Side-chain changes in a minibinder against a Sphingobacterium response regulator receiver domain-containing protein

Target sequence: MRNYPIKLAFTDDSIFQQNMIQLLIERDTVFDLFFICGDGLDLIKRLEFEDELPEVCIIDFHMPNMGGVAAASEISARFPSIKLFGYTATTDFCEIKEFKRNGGVHVFPKTNPTSMLEKINSWTYNDDLCQV

Starting minibinder, 69 residues: MTLKEKIVAAIRDLERDAPKALREGFDELARAFEDGDKKRVKAARDAIASVIDAVNNLLTFVEKEAEKL

In silico complex, binder last:
């Protein structure tokens, strides 16, 4: 049983995507939007800086400096407690497979963010039950 | 700001900036294809698709919130 929100970080270089996630979570009691980053390097720097880590990271694949597929490898090695989910417009099956090989939990299309958040919540809830 | 005000602001941001982002995206897509650069083509395609998805997602969100009026 959970009595506090899921701490969420979101990484995407698109202001439109950043604004959309903020609107979706505005009245949400399930997720706490901890921070937003614009690329994978900024995400990693932020994770190094913070005293607490997000429970969940949602990350876009194609961003300047460092994309989500490359970031997944570094995050899973350095911050293994974080559940990393891909959020992408790409249809490149090889990138999706590589993200998962690099330690990503799952990849969601950008076409239905409400469904993505619902599934992430279900994933986290089931994981909590398994830990007991 | 109220949720209503944030929604209107998001609509105005798309009205102002999405056409520019799409124009830039299509321009890069055409140049990448002309250059034969497959990686740039995929990146441009994905950038355009991301903008379109954000527009559609906001439209869906706005329609759902409008049902509460």
């Amino acid at each position: 049983m959970r009595n506090y929100p899921i701490k969420l970080a979101f990484t995407d270089d698109s202001i439109f995507q950043q604004n959309m996630i903020q609107l979706l979570i505005e009245r949400d009691t399930v997720f706490d939007l901890f921070f937003i980053c614009g690329d994978g390097l900024d995400l990693i720097k932020r994770l190094e800086f913070e005293d607490e880590l997000p429970e969940v990271c949602i990350i876009d694949f194609h961003m300047p400096n460092m994309g989500g597929v490359a970031a997944a490898s570094e995050i899973s090695a350095r911050f293994p407690s974080i559940k990393l989910f891909g959020y992408t417009a790409t249809t490149d099956f090889c990138e999706i497979k590589e993200f998962k090989r690099n330690g990503g939990v799952h990849v969601f299309p950008k076409t239905n963010p409400t469904s993505m958040l619902e599934k992430i919540n279900s994933w986290t809830y089931n994981d909590d039950l398994c830990q007991v | 700001m109220t949720l209503k005000e944030k929604i209107v602001a998001a609509i105005r941001d798309l009205e102002r900036d999405a056409p520019k982002a799409l124009r830039e995206g299509f321009d890069e897509l055409a140049r990448a294809f002309e250059d034969g650069d497959k990686k740039r083509v995929k990146a441009a395609r994905d950038a355009i698709a991301s903008v379109i998805d954000a527009v559609n997602n906001l439209l869906t969100f706005v329609e759902k919130e409008a049902e509460k009026l």

The site on the target combined a helical face with neighbouring loops. The helical face presented hydrophobic Phe16, Met20, Leu23 and Leu24, together with polar Gln17 and charged Glu26 and Arg27. The loops contributed a more polar surface that included His62, Ala89, Thr90, Asp92 and Lys110. In the starting design, the binder's first helix touched target Phe16, Glu26 and Arg27, while its second helix ran from the loops across the hydrophobic residues to Arg27.

All structures were predicted, and the binding outcomes were computed from them rather than measured. Each mutant was made from, and compared with, the best design up to that point, called the working design.

1. As for p.Asp46Asn, the binder was predicted to bind about as well as before. Asp46, on the binder's second helix, had packed against and hydrogen-bonded to target His62 and Thr90, but it also lay near the like charge of target Glu95. The neutral amide kept only the hydrogen bond to His62. Relief of charge repulsion may have offset the lost contacts. The change was not kept.

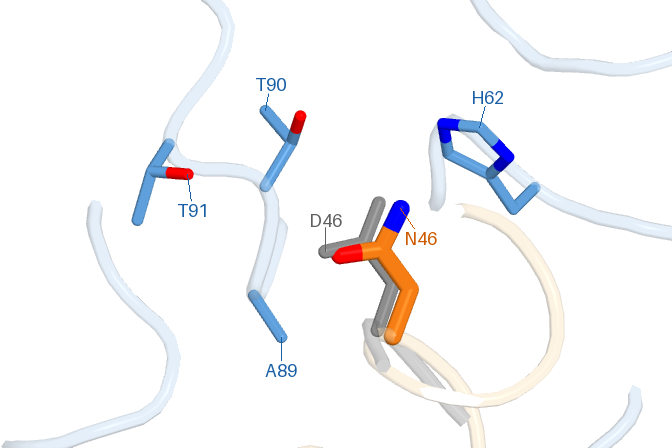
The p.Asp46Asn site, with the old side chain in gray, the new one in orange, and target His62, Ala89, Thr90 and Thr91 in blue. These views use one predicted model apiece and draw its polar contacts as dashes; some don't hold up in repeat predictions, and the text doesn't count them.

2. After p.Arg45Asn, the binder showed a large loss in predicted affinity relative to the working design. Arg45, on the second helix, had hydrogen-bonded to the backbone of target Ala89. The mutant could not be placed reliably on the target, so its contacts were unknown. Asparagine is much shorter than arginine and uncharged, and it plausibly could not reach the loop to anchor this end of the helix. Arg45 was retained.

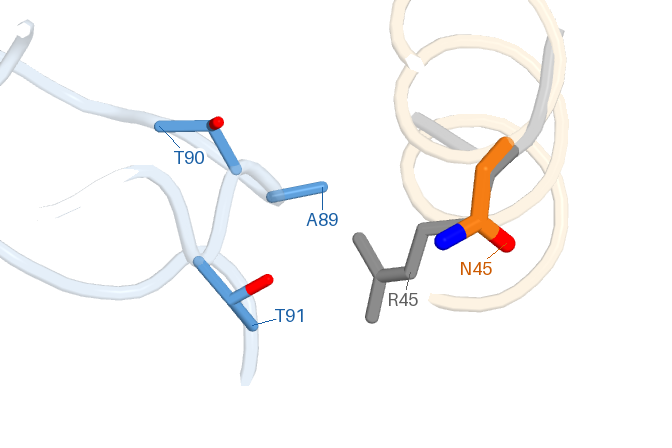
The p.Arg45Asn mutant laid onto the earlier design's pose, beside target Ala89, Thr90 and Thr91.

3. With p.Lys64Glu in place, the target was predicted to be engaged better than by the working design. Lys64, near the end of the second helix, had made no stable contact with the target. Glutamate formed a salt bridge with target Arg27, and binder Phe61 gained packing against the same arginine. Reversing the charge appeared to turn an unused position into a complementary partner for this positive edge of the site. The mutant became the working design.

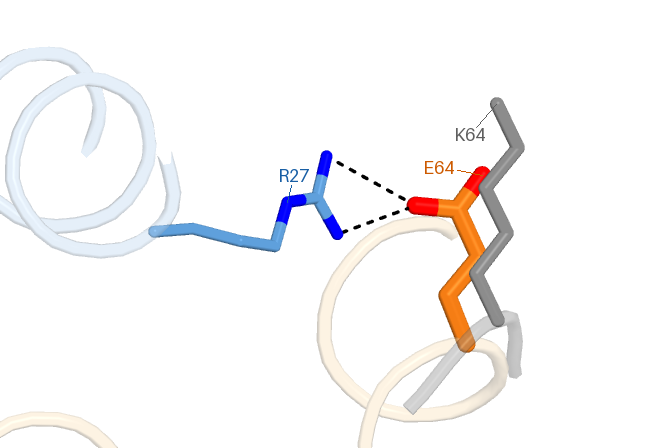
The p.Lys64Glu site with target Arg27.

4. As for p.Val51Thr, the binder ended up with better predicted binding. Val51, on the second helix, had touched target Phe16 in the starting model but held no consistent contact in the working design. Threonine packed against that ring. The two side chains are nearly the same shape, with a hydroxyl replacing a methyl, so threonine may have suited a partly exposed position while still offering carbon surface to Phe16. No hydrogen bond to the target accounted for the gain. The change was carried forward alongside Glu64.

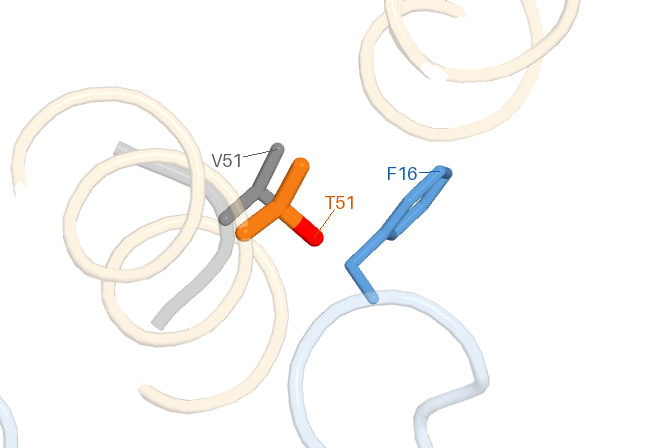
The p.Val51Thr site with target Phe16.

5. After p.Ala18Tyr, computed affinity was on a par with that of the working design. Ala18, on the binder's first helix, had packed against target Phe16, whereas tyrosine only grazed it. The larger aromatic side chain thus seemed to be accommodated without adding useful packing, and alanine stayed.

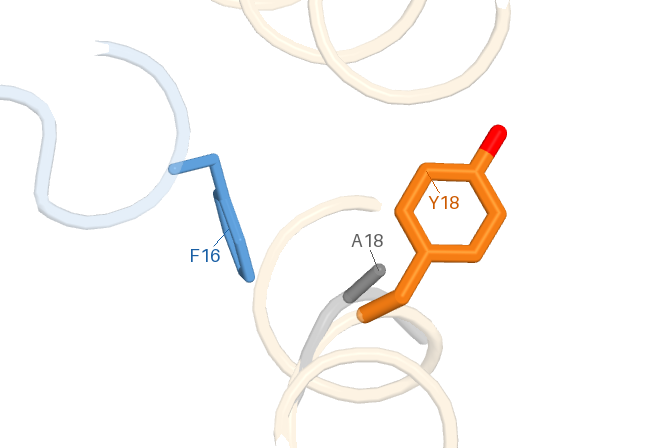
The p.Ala18Tyr site with target Phe16.

6. With p.Ala54Ser in place, modelled engagement of the target was worse than with the working design. Ala54, on the second helix, had rested against target Phe16 and Gln17. Serine kept the Phe16 contact and hydrogen-bonded to Gln17, but binder Ser50 lost its side-chain and backbone hydrogen bonds to Gln17, and binder Ala21 lost its packing on Phe16. The added hydroxyl probably competed for Gln17 and disturbed an arrangement worth more than the new bond. The change was dropped.

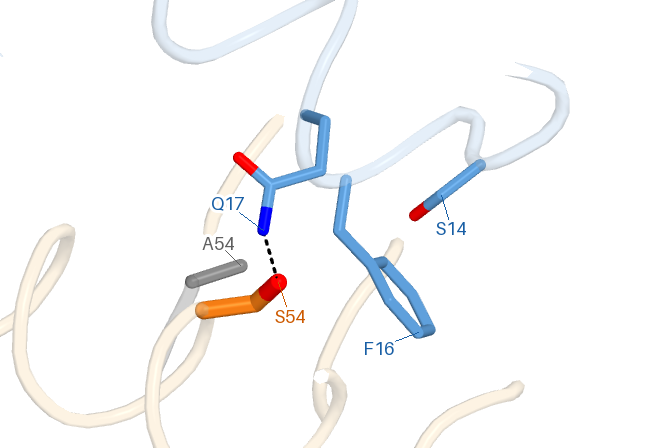
The p.Ala54Ser site with target Ser14, Phe16 and Gln17.

7. As for p.Asp17Lys, the binder was expected to bind about as well as before. Both the original aspartate and the lysine at this first-helix position packed against target Phe16. Neither formed a salt bridge with the target, which may explain why the sign of the charge mattered little. The working design kept Asp17.

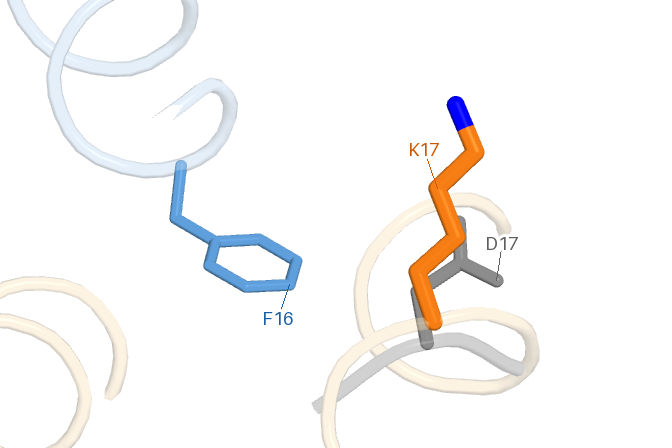
The p.Asp17Lys site with target Phe16.

8. After p.Glu65His, the binder lost predicted affinity relative to the working design. Glu65, near the end of the second helix, had formed a salt bridge with target Arg27, which histidine scarcely contacted. Elsewhere, binder Lys42 gained a salt bridge with target Glu95, and binder Asp46 lost its hydrogen bond to target Thr90. Removal of a negative charge beside Arg27 was the simplest explanation, although the shifts at the loops may have contributed. Glu65 was retained.

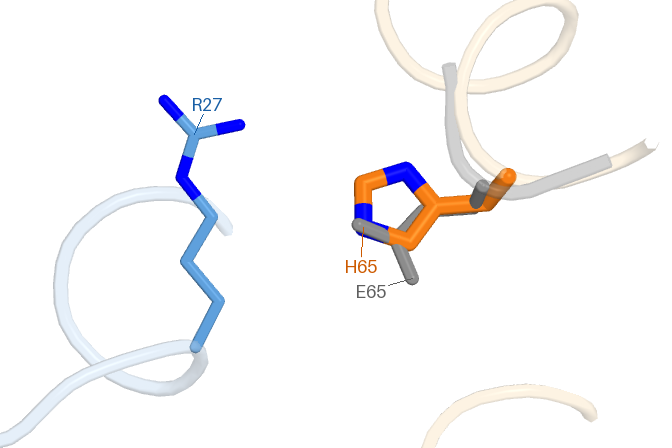
The p.Glu65His site with target Arg27.

9. With p.Leu14Phe in place, the binder was predicted to engage the target better than the working design did. Leu14, on the first helix, had packed only against target Phe16. Phenylalanine kept that contact and reached target Met20 as well, while binder Asp17 gained packing against target Ile15. Aromatic rings pack well against both other rings and methionine, and the larger side chain probably covered this hydrophobic patch more completely. Phe14 joined Thr51 and Glu64 in the working design.

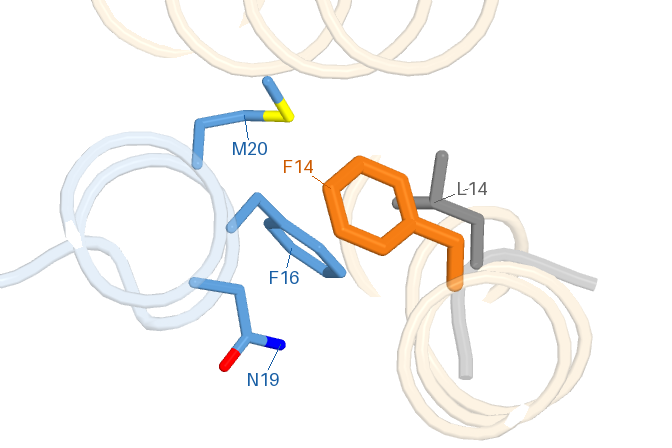
The p.Leu14Phe site with target Phe16, Asn19 and Met20.

10. As for p.Asp17Ile, predicted binding ended up worse. Binder Asp17 now lay against both target Ile15 and Phe16, and isoleucine kept only the Phe16 contact. A salt bridge gained between binder Lys42 and target Glu95 did not make up the difference. Because lysine had been tolerated here, albeit before Phe14 was introduced, loss of the negative charge alone seemed an unlikely cause. The branched, nonpolar side chain may instead have fitted this edge of the interface poorly. The change was not kept.

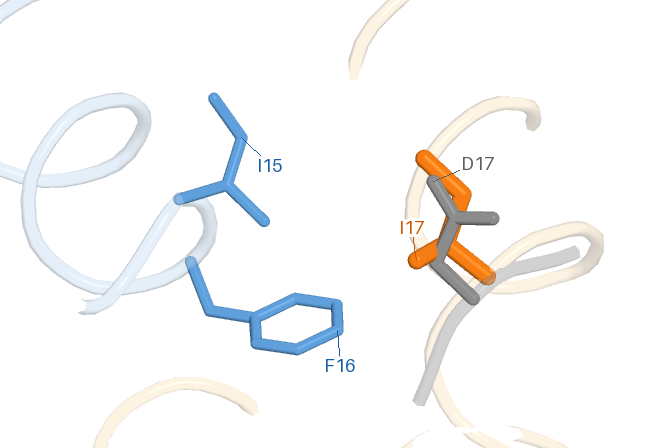
The p.Asp17Ile site with target Ile15 and Phe16.

11. After p.Glu64Gln, the binder showed about the same computed affinity as the working design. The salt bridge from binder Glu64 to target Arg27 gave way to a hydrogen bond from glutamine. Taken with the earlier replacement of lysine, this suggested that position 64 benefited from a side chain able to accept a hydrogen bond from the arginine, with a full negative charge being optional. Glu64 remained.

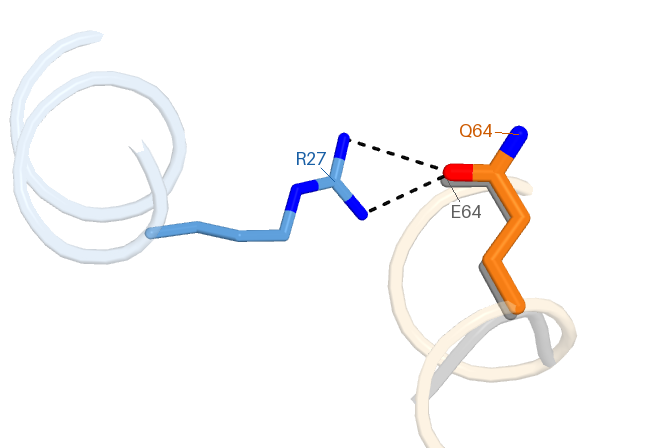
The p.Glu64Gln site with target Arg27.

12. With p.Phe61Asp in place, predicted engagement of the target was far worse than with the working design. Phe61, on the second helix, had packed across target Met20, Leu23, Leu24 and Arg27. No dependable bound arrangement emerged for the mutant. A short, charged side chain would be expected to leave this hydrophobic surface uncovered and to be costly to remove from water, which could account for the size of the loss. Phe61 was retained.

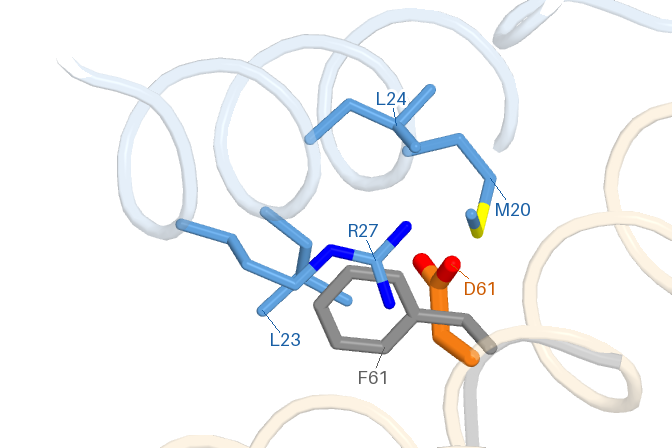
The p.Phe61Asp mutant laid onto the earlier design's pose, beside target Met20, Leu23, Leu24 and Arg27.

13. As for p.Lys68Arg, modelled binding stayed about where it had been. Lys68, at the tip of the second helix, had made only glancing contact with target Arg27, and the new arginine made no persistent contact with the target. Exchanging positive residues at the periphery apparently mattered little, and the working design was unchanged.

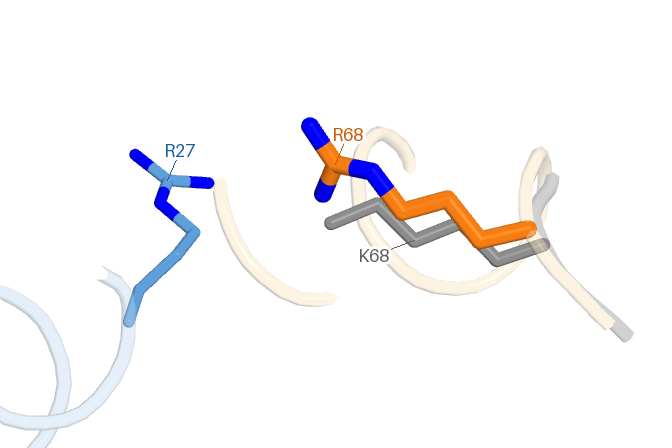
The p.Lys68Arg site with target Arg27.

14. After p.Lys6Arg, predicted affinity roughly matched that of the working design. Lys6, early in the first helix, had packed against target Glu26 and formed a salt bridge with it. Arginine reproduced both interactions, suggesting that either long, positive side chain could serve. Lys6 stayed.

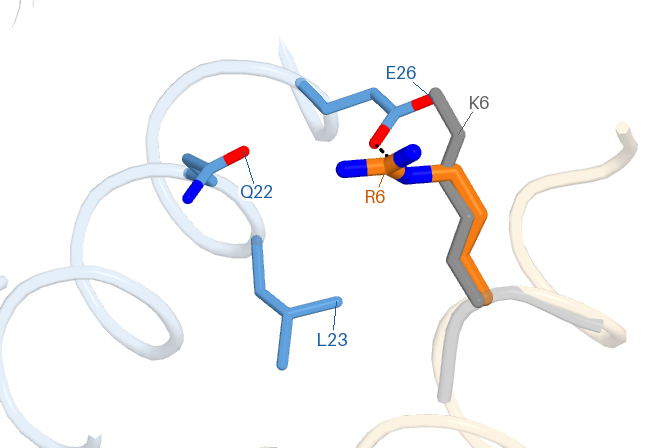
The p.Lys6Arg site with target Gln22, Leu23 and Glu26.

15. With p.Ser50Glu in place, the target was predicted to be engaged far less well than by the working design. Ser50, on the second helix, had hydrogen-bonded through its side chain to target Gln17 and Lys110, and through its backbone to Gln17. Glutamate kept the backbone bond, packed against Lys110 and formed a salt bridge with it. However, it lost the side-chain bond to Gln17 and brought its charge close to target Asp12, Asp13 and Asp60. Repulsion from this acidic cluster probably outweighed the salt bridge. The change was rejected.

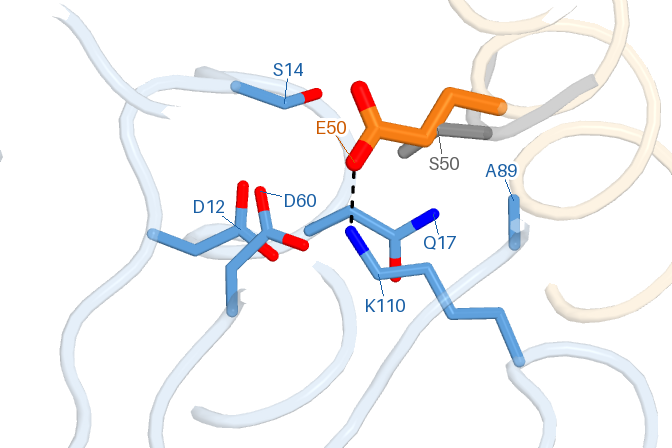
The p.Ser50Glu site with target Asp12, Ser14, Gln17, Asp60, Ala89 and Lys110.

16. As for p.Ile7Val, the binder was computed to bind about as well as before. Isoleucine and valine at this first-helix position each only brushed target Leu23. In the mutant, binder Leu3 gained packing against target Arg27, while binder Lys68 came near the like charge of that arginine. Position 7 seemed too marginal to the interface for a small trim to matter, and the change was not adopted.

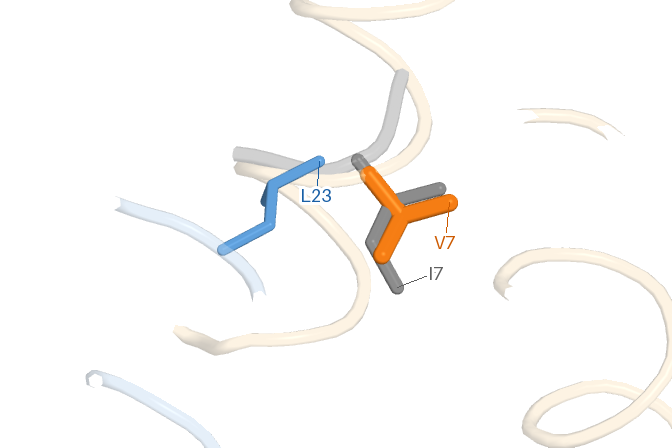
The p.Ile7Val site with target Leu23.

The best design overall was mutant 9, which carried p.Leu14Phe/p.Val51Thr/p.Lys64Glu relative to the start. It was predicted to bind far better than the starting design, and its interface was modelled with confidence.

Final sequence: MTLKEKIVAAIRDFERDAPKALREGFDELARAFEDGDKKRVKAARDAIASTIDAVNNLLTFVEEEAEKL

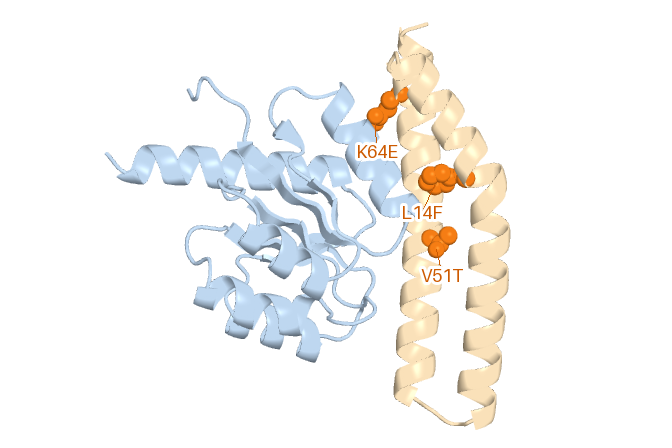
The whole final complex, with the target in pale blue, the binder in pale orange, and the side chains changed by p.Leu14Phe/p.Val51Thr/p.Lys64Glu as orange spheres.

Taken together, the predictions favored a binder that covered the target's hydrophobic face with aromatic side chains: Phe14 against target Phe16 and Met20, and Phe61 across target Met20, Leu23 and Leu24. Around target Phe16 and Gln17 they favored small binder residues, namely Ser50 for hydrogen bonding and Thr51 and Ala54 for close packing. At the edges they favored complementary polar groups, with binder Arg45 reaching the backbone of target Ala89, and Glu65 plus glutamate or glutamine at position 64 facing target Arg27. Lysine and arginine served about equally at binder position 6, opposite target Glu26.

The predictions weighed most heavily against replacing binder Phe61 with a small acid, shortening Arg45 to asparagine, and extending a negative charge from position 50 toward the target's aspartate cluster. They also disfavored serine at binder position 54, histidine at 65 and isoleucine at 17, while the changes tried at positions 7, 18 and 68 made little difference. A new hydrogen bond or salt bridge was favored only where it left the neighbouring interactions intact and kept clear of the target's like charges.